The target is a DUF7282 domain-containing protein.

Target sequence: MKKHLMTSAFLAATLASGSALAMDNMKVGVWGDNQSVADGTVTAKKVVAEENGWLVVHRTDESGKPGPVVAHAPLRKGKNSDVAAILTEDVKSGDMLMLMLHSEDGGMKTGIFEYTLGAKEDGPIKKDGKLVMKTITAK

Starting nanobody, numbered sequentially along the chain like the target: QVQLVESGGGLVQPGGRLRLSCAASGFTFSWYSMQWYRQSPGTERELVAAINTNGRLTDYGDSVKGRFTISRDNAKTTVYLEMNSLKPEDTATYYCSAFSVLDSYWGRGTQVTVSS

Structure prediction before any mutation:
Amino acid sequence: MKKHLMTSAFLAATLASGSALAMDNMKVGVWGDNQSVADGTVTAKKVVAEENGWLVVHRTDESGKPGPVVAHAPLRKGKNSDVAAILTEDVKSGDMLMLMLHSEDGGMKTGIFEYTLGAKEDGPIKKDGKLVMKTITAK
Amino acid sequence: QVQLVESGGGLVQPGGRLRLSCAASGFTFSWYSMQWYRQSPGTERELVAAINTNGRLTDYGDSVKGRFTISRDNAKTTVYLEMNSLKPEDTATYYCSAFSVLDSYWGRGTQVTVSS
Repeated sequence: MKKHLMTSAFLAATLASGSALAMDNMKVGVWGDNQSVADGTVTAKKVVAEENGWLVVHRTDESGKPGPVVAHAPLRKGKNSDVAAILTEDVKSGDMLMLMLHSEDGGMKTGIFEYTLGAKEDGPIKKDGKLVMKTITAK
Repeated sequence: QVQLVESGGGLVQPGGRLRLSCAASGFTFSWYSMQWYRQSPGTERELVAAINTNGRLTDYGDSVKGRFTISRDNAKTTVYLEMNSLKPEDTATYYCSAFSVLDSYWGRGTQVTVSS
């Protein structure tokens, strides 16, 4: 049995349900709901990041392709709750947005989001070949 | 079919000016940030200027700051590089590039030669 890697947190037989629940709480992801953006902000309900990084809000449409960045906010490693980002342009009711996880890497200036000007730093995180994101519609 | 076509290069004297254009087609232009890069023989390609999707944010390489201006016209799907006070060190092939989350595209380049 290869339990030695996980023994600090779990037991083999009785932890199956708890292990699944704990793994879901640690799963990298972005969660958010359709919401009003009339106050000039957009919020991700939860973001789980493996390293310090960024919540980045992109426009999108029914094609599902990520478009221009319209907001960003910093993330710490681990669970982030109620992450609000300030919109840099007006977003109307009915507009579609992607709440997306980006890295904090490759740049010379920690804590500065460098993605939107053509730098390759702070690019999107992928898991299993897919962007880590949630699409919402502005109310 | 994506295309980025640079134009406006040529031979110019030191202190002169040129305006480069890059006409884009085959993709949603307003969804991409745009850059100009340049490369001289025996060197690595270097970033010259960058502009975000709506044109409100720009950045420049240190060696061209104050002399070059990037702009874009999303209605004409074109990005520009206005080059003033040109120096022999600006001699290079200039490339237009488009960048988004999933994709990047490159033009074929236009030659700029600054010489007496």

All structures and binding outcomes here are computational predictions, and none has been measured.

Step 1 makes the substitutions D59E in CDR2 and F99M in CDR3, and predicted binding is essentially unchanged. Binder D59 rests against target L117, whereas the longer glutamate lies near the like charge of target E121. Methionine at 99 touches target G118 in place of Y115 and K120, and binder V101 stops packing against target Y115. These apparent drawbacks do not show in the outcome. The starting design remains the current lead.

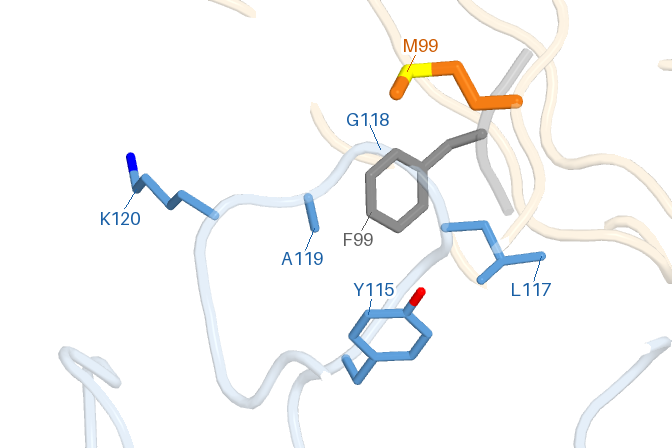
F99M beside target Y115, G118 and K120, with the old side chain in gray, the new one in orange and target residues in blue. Here and below, any dashes link polar atoms that lie close in one sampled model; the description keeps to bonds found in a majority of the models.

Step 2 combines W31K in CDR1 with V101N in CDR3 and is predicted to impair binding severely. In the current lead, W31 lies across target T60, D61 and K65 through P68. V101 sits among target P66, M100, Y115, P124 and L131, with a backbone hydrogen bond to Y115. The variant cannot be placed reliably on the target. Polar side chains probably replace this largely nonpolar packing poorly, though either substitution could be responsible.

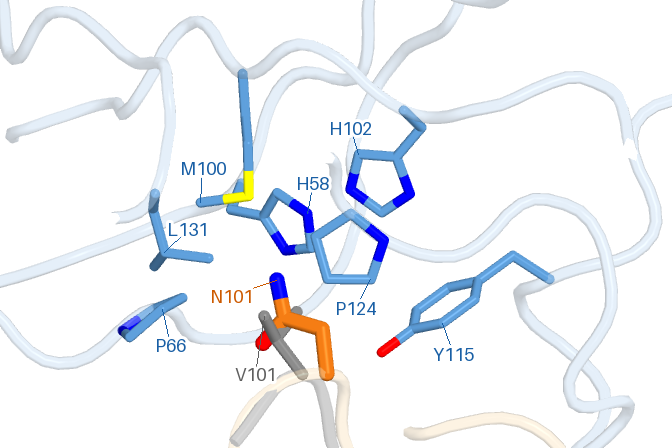
V101N laid onto the earlier design's pose, among target P66, M100, Y115, P124 and L131.

Step 3, L102F in CDR3, is expected to give a much weaker binder. The leucine contacts target P66 and L131, and with phenylalanine no dependable bound arrangement emerges. Both side chains are hydrophobic, so the size or flat shape of the ring is the likelier problem.

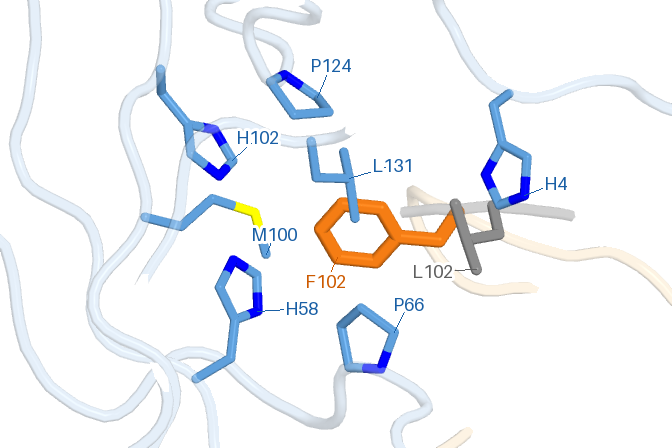
L102F with target H58, P66, M100, P124 and L131.

In step 4, V101S is predicted to impair binding. Valine occupies the hydrophobic pocket around target P66, M100, P124 and L131, while the serine variant's position on the target is uncertain. A smaller, polar side chain would presumably leave space unfilled and bury a hydroxyl among nonpolar groups.

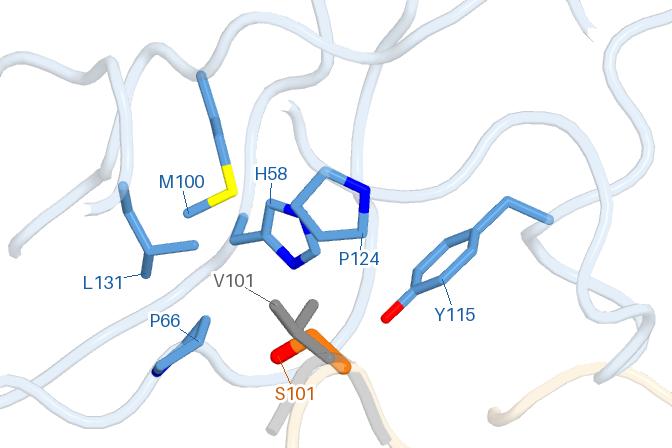
V101S with target P66, M100, Y115, P124 and L131.

Step 5, T28R in CDR1, is predicted to improve binding. Threonine has no consistent contact with the target, but arginine reaches target D61 and forms a salt bridge. Binder R56 also gains a hydrogen bond to the backbone of target T88. The likely benefit is a new charge pair at the edge of the patch that binder W31 already covers. T28R is carried forward in the current lead.

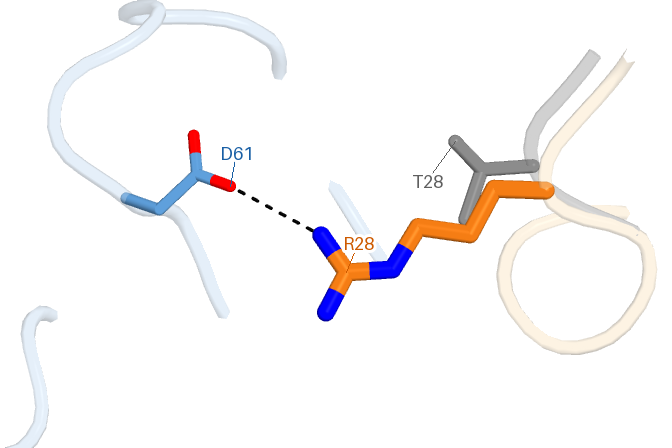
T28R and target D61.

Step 6 pairs L57V in CDR2 with L102R, and the result is expected to be a weaker binder. The contact at binder position 57 moves from target T116 to L117. Arginine at 102 still meets target P66 but loses L131. A charged group may suit that nonpolar surface poorly, although its effect cannot be separated from that of L57V. Neither is kept.

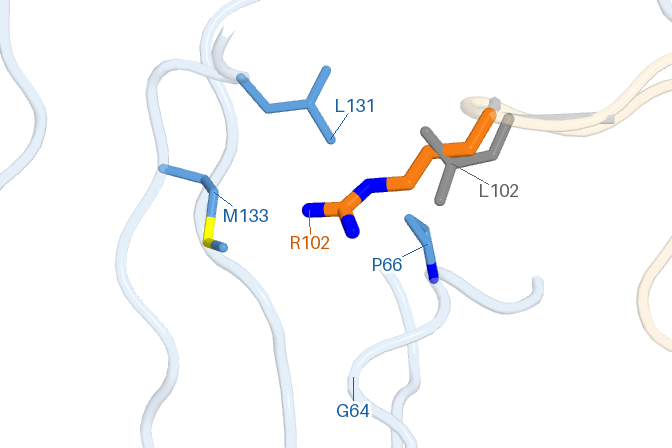
L102R with target G64, P66, L131 and M133.

Step 7 makes L102F again, now alongside R28, and is predicted to impair binding. The ring keeps leucine's contacts with target P66 and L131 and adds K65, while binder S33 gains a hydrogen bond to the backbone of target G118. However, the neighbouring binder residue V101 loses touch with target M100. The larger residue may disturb how the loop sits in the pocket, at a cost the added contacts do not repay.

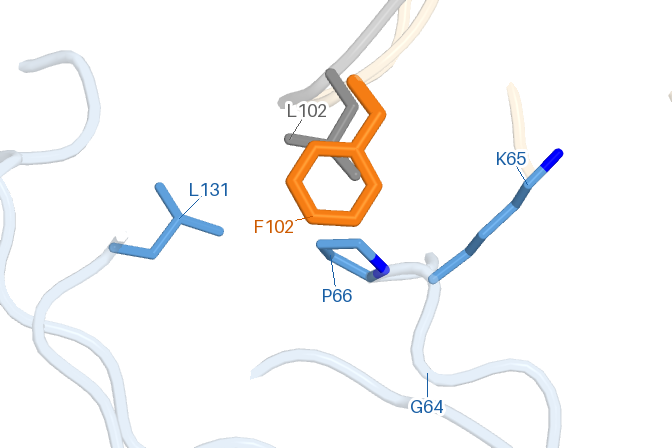
L102F with target G64, K65, P66 and L131.

Step 8 introduces Q35Y in CDR1 and T53M in CDR2, which together are expected to make a far weaker binder. In the current lead, Q35 only grazes target L117 and G118, and T53 lies against target P68. The variant has no trustworthy placement from which to read new contacts. Both replacements are larger, so crowding is plausible, but it cannot be assigned to either site.

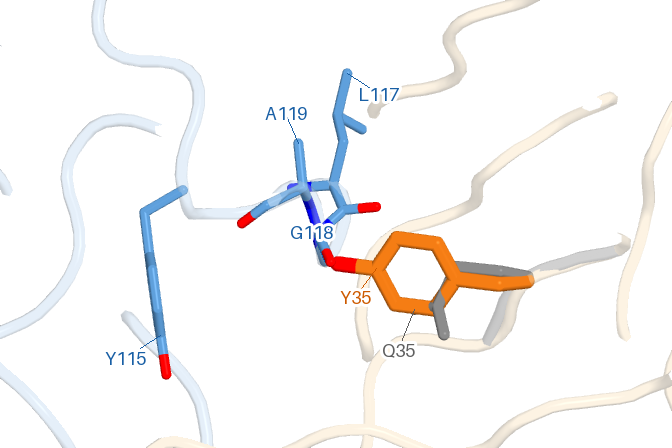
Q35Y laid onto the earlier design's pose, near target Y115, L117, G118 and A119.

Step 9, F99K, leaves predicted binding about where it was. Phenylalanine touches target Y115 and G118, and lysine retains only G118. Binder W31 also loses target K65, and binder V101 loses target M100. The aromatic ring at 99 appears dispensable, but with no clear gain the current lead keeps it.

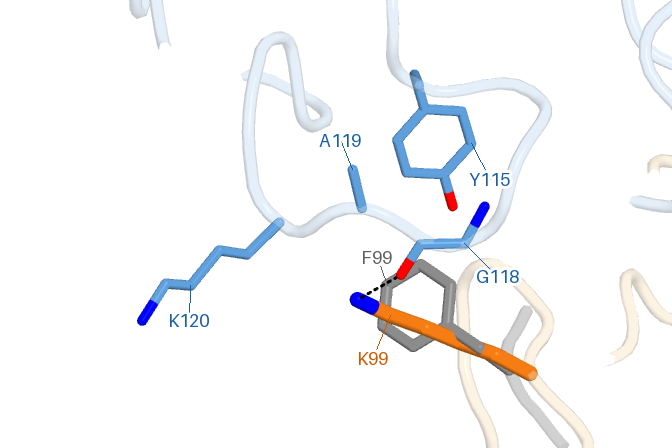
F99K with target Y115, G118, A119 and K120.

In step 10, the CDR2 substitutions L57F and D59V are predicted to impair binding. Position 57 trades target T116 for L117, which position 59 contacts both before and after. Binder D103 gains a salt bridge with target K65, while binder V101 parts from target M100. That same loss comes without a clear penalty in step 9, so the contacts do not readily explain this result. The pair is dropped.

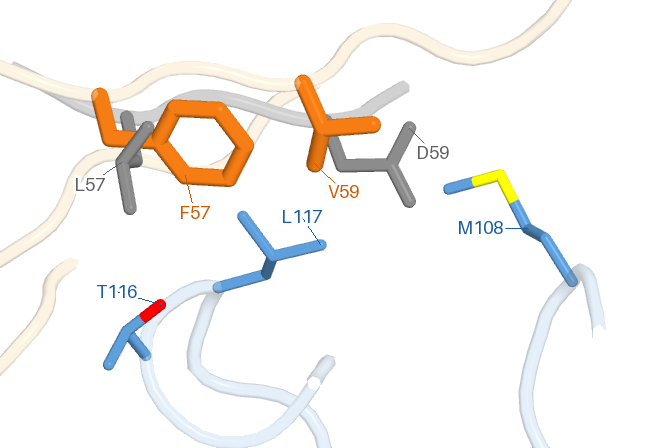
L57F and D59V with target M108, T116 and L117.

Step 11, S33N in CDR1, is expected to yield a stronger binder. Serine makes only glancing contact with target T116 and G118, whereas asparagine settles against T116, and binder N52 gives up its own contact with that residue. A slightly longer polar side chain probably spans the gap to this target loop better. The current lead now carries T28R and S33N.

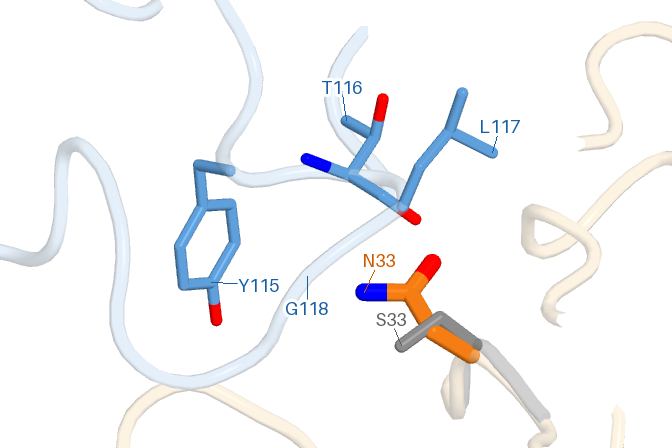
S33N with target Y115, T116, L117 and G118.

Step 12, V101F, is predicted to impair binding greatly. The ring retains target P66, M100, P124 and L131 and reaches H58, but both the packing and the backbone hydrogen bond with target Y115 disappear. Binder N33 also loses target T116, and binder L102 loses target P66. These losses elsewhere suggest that the pocket admits so large a residue only by displacing other parts of the binder.

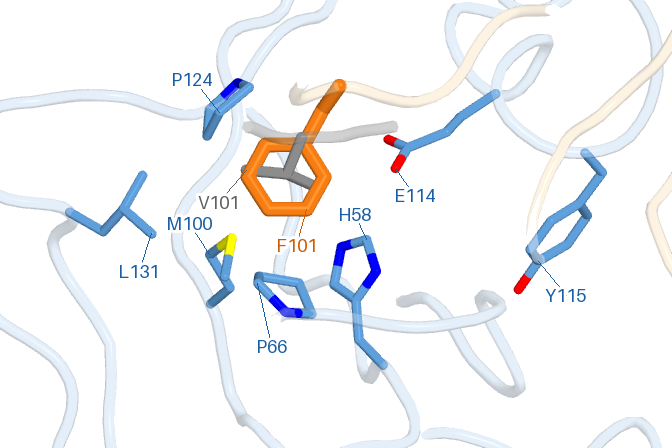
V101F among target H58, P66, M100, Y115, P124 and L131.

Step 13 combines F99K with V101P and is predicted to improve binding. Lysine contacts target L117 instead of Y115 and G118. Proline keeps target P66, M100, P124 and L131, adds H58, and gives up valine's packing and hydrogen bond with Y115. Elsewhere, binder Q35 gains target L117, the binder's framework residue L47 gains target G118, and binder L57 gains target E114 while losing L117.

Proline touches the same target residues as phenylalanine does in step 12, so a list of contacts says little about fit. Its compact ring may fill the pocket without crowding and may stiffen CDR3. The neutral result for F99K in step 9 hints that proline matters more, but V101P is not tested alone and the two may cooperate. Both join the current lead.

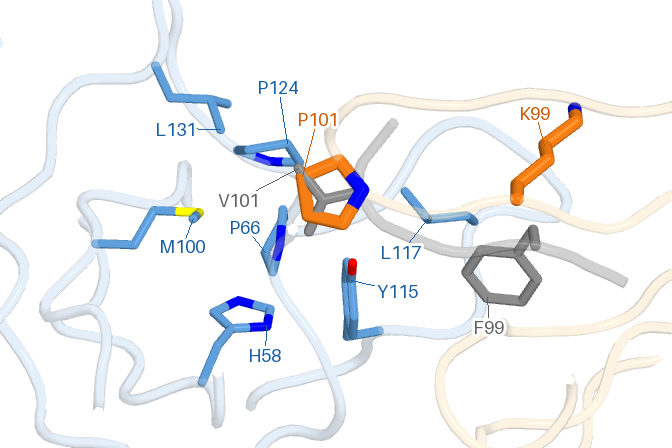
V101P and F99K with target H58, P66, M100, L117, P124 and L131.

With step 14, P101F, the design is expected to be a much weaker binder. Phenylalanine keeps all of proline's partners and adds target Y115, but the binder shifts on the target. Binder W31, Q35 and L47 lose target P66, L117 and G118, respectively. In exchange, binder A50 meets target L117 and binder R56 hydrogen-bonds to the backbone of target T88. As in step 12, excess bulk in the pocket seems to unsettle the wider interface, and proline stays.

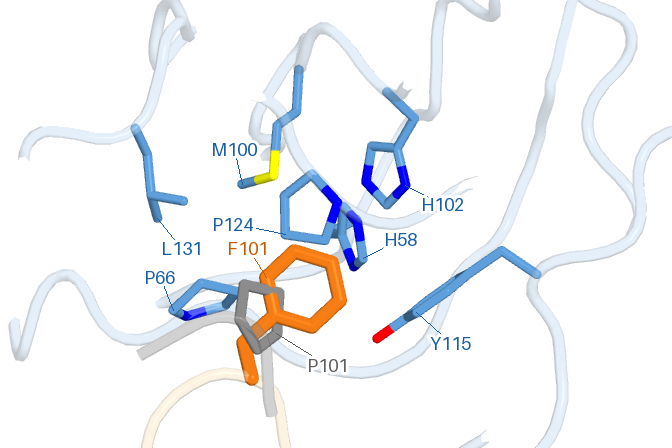
P101F among target H58, P66, M100, Y115, P124 and L131.

Step 15 makes S100G and L102Y in CDR3 and is predicted to impair binding sharply. In the current lead, S100 lightly brushes target P66, Y115 and L117, and L102 rests on target P66 and L131. No reliable complex is predicted for the variant. Glycine may loosen the loop, and tyrosine may fit as poorly as phenylalanine seems to, but the two effects cannot be separated.

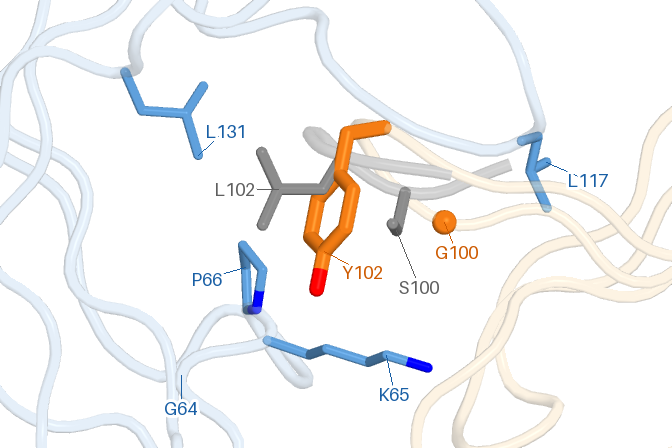
L102Y and S100G with target G64, K65, P66, L117 and L131.

The best design overall comes from step 13 and carries T28R, S33N, F99K and V101P. It is expected to be a much stronger binder than the starting nanobody, with moderate confidence in its modelled interface.

Final sequence: QVQLVESGGGLVQPGGRLRLSCAASGFRFSWYNMQWYRQSPGTERELVAAINTNGRLTDYGDSVKGRFTISRDNAKTTVYLEMNSLKPEDTATYYCSAKSPLDSYWGRGTQVTVSS

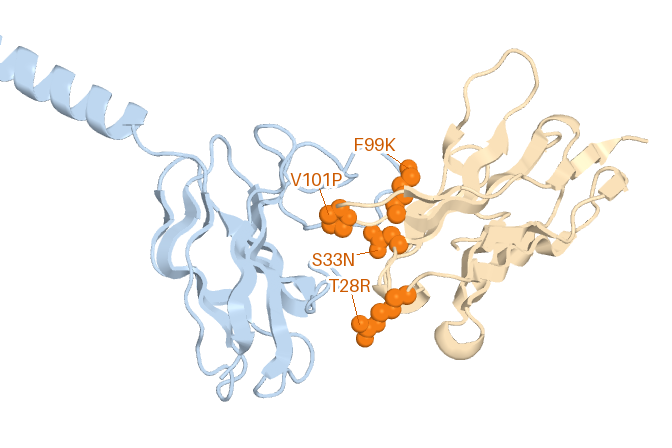
The whole final complex, with the target in pale blue, the binder in pale orange and the side chains that differ from the start as orange spheres.

The predictions favor a compact, nonpolar residue at binder position 101, in the pocket formed by target H58, P66, M100, P124 and L131. Proline, paired with K99, does best, and valine also serves. Beside it, leucine is preferred at 102 against target P66 and L131. Binder W31 covers target T60, D61 and P66 through P68, and is best retained, though it is never changed alone.

Around this core, the predictions favor arginine at binder position 28 to pair with target D61, and the final model has another salt bridge from binder D103 to target K65. The target loop from E114 to G118 appears to suit medium-sized polar side chains: binder N33 and Q35 both hydrogen-bond to the backbone of target T116, with binder L47, A50 and L57 supplying packing along the loop. Binder position 99 seems tolerant of quite different side chains.

The clearest things to avoid are serine or phenylalanine at 101 and phenylalanine at 102. The pairs W31K with V101N, L57V with L102R, Q35Y with T53M, L57F with D59V, and S100G with L102Y are also predicted to weaken binding. In and around the pocket, the predictions favor a side chain that fits over a larger one that touches more of the target.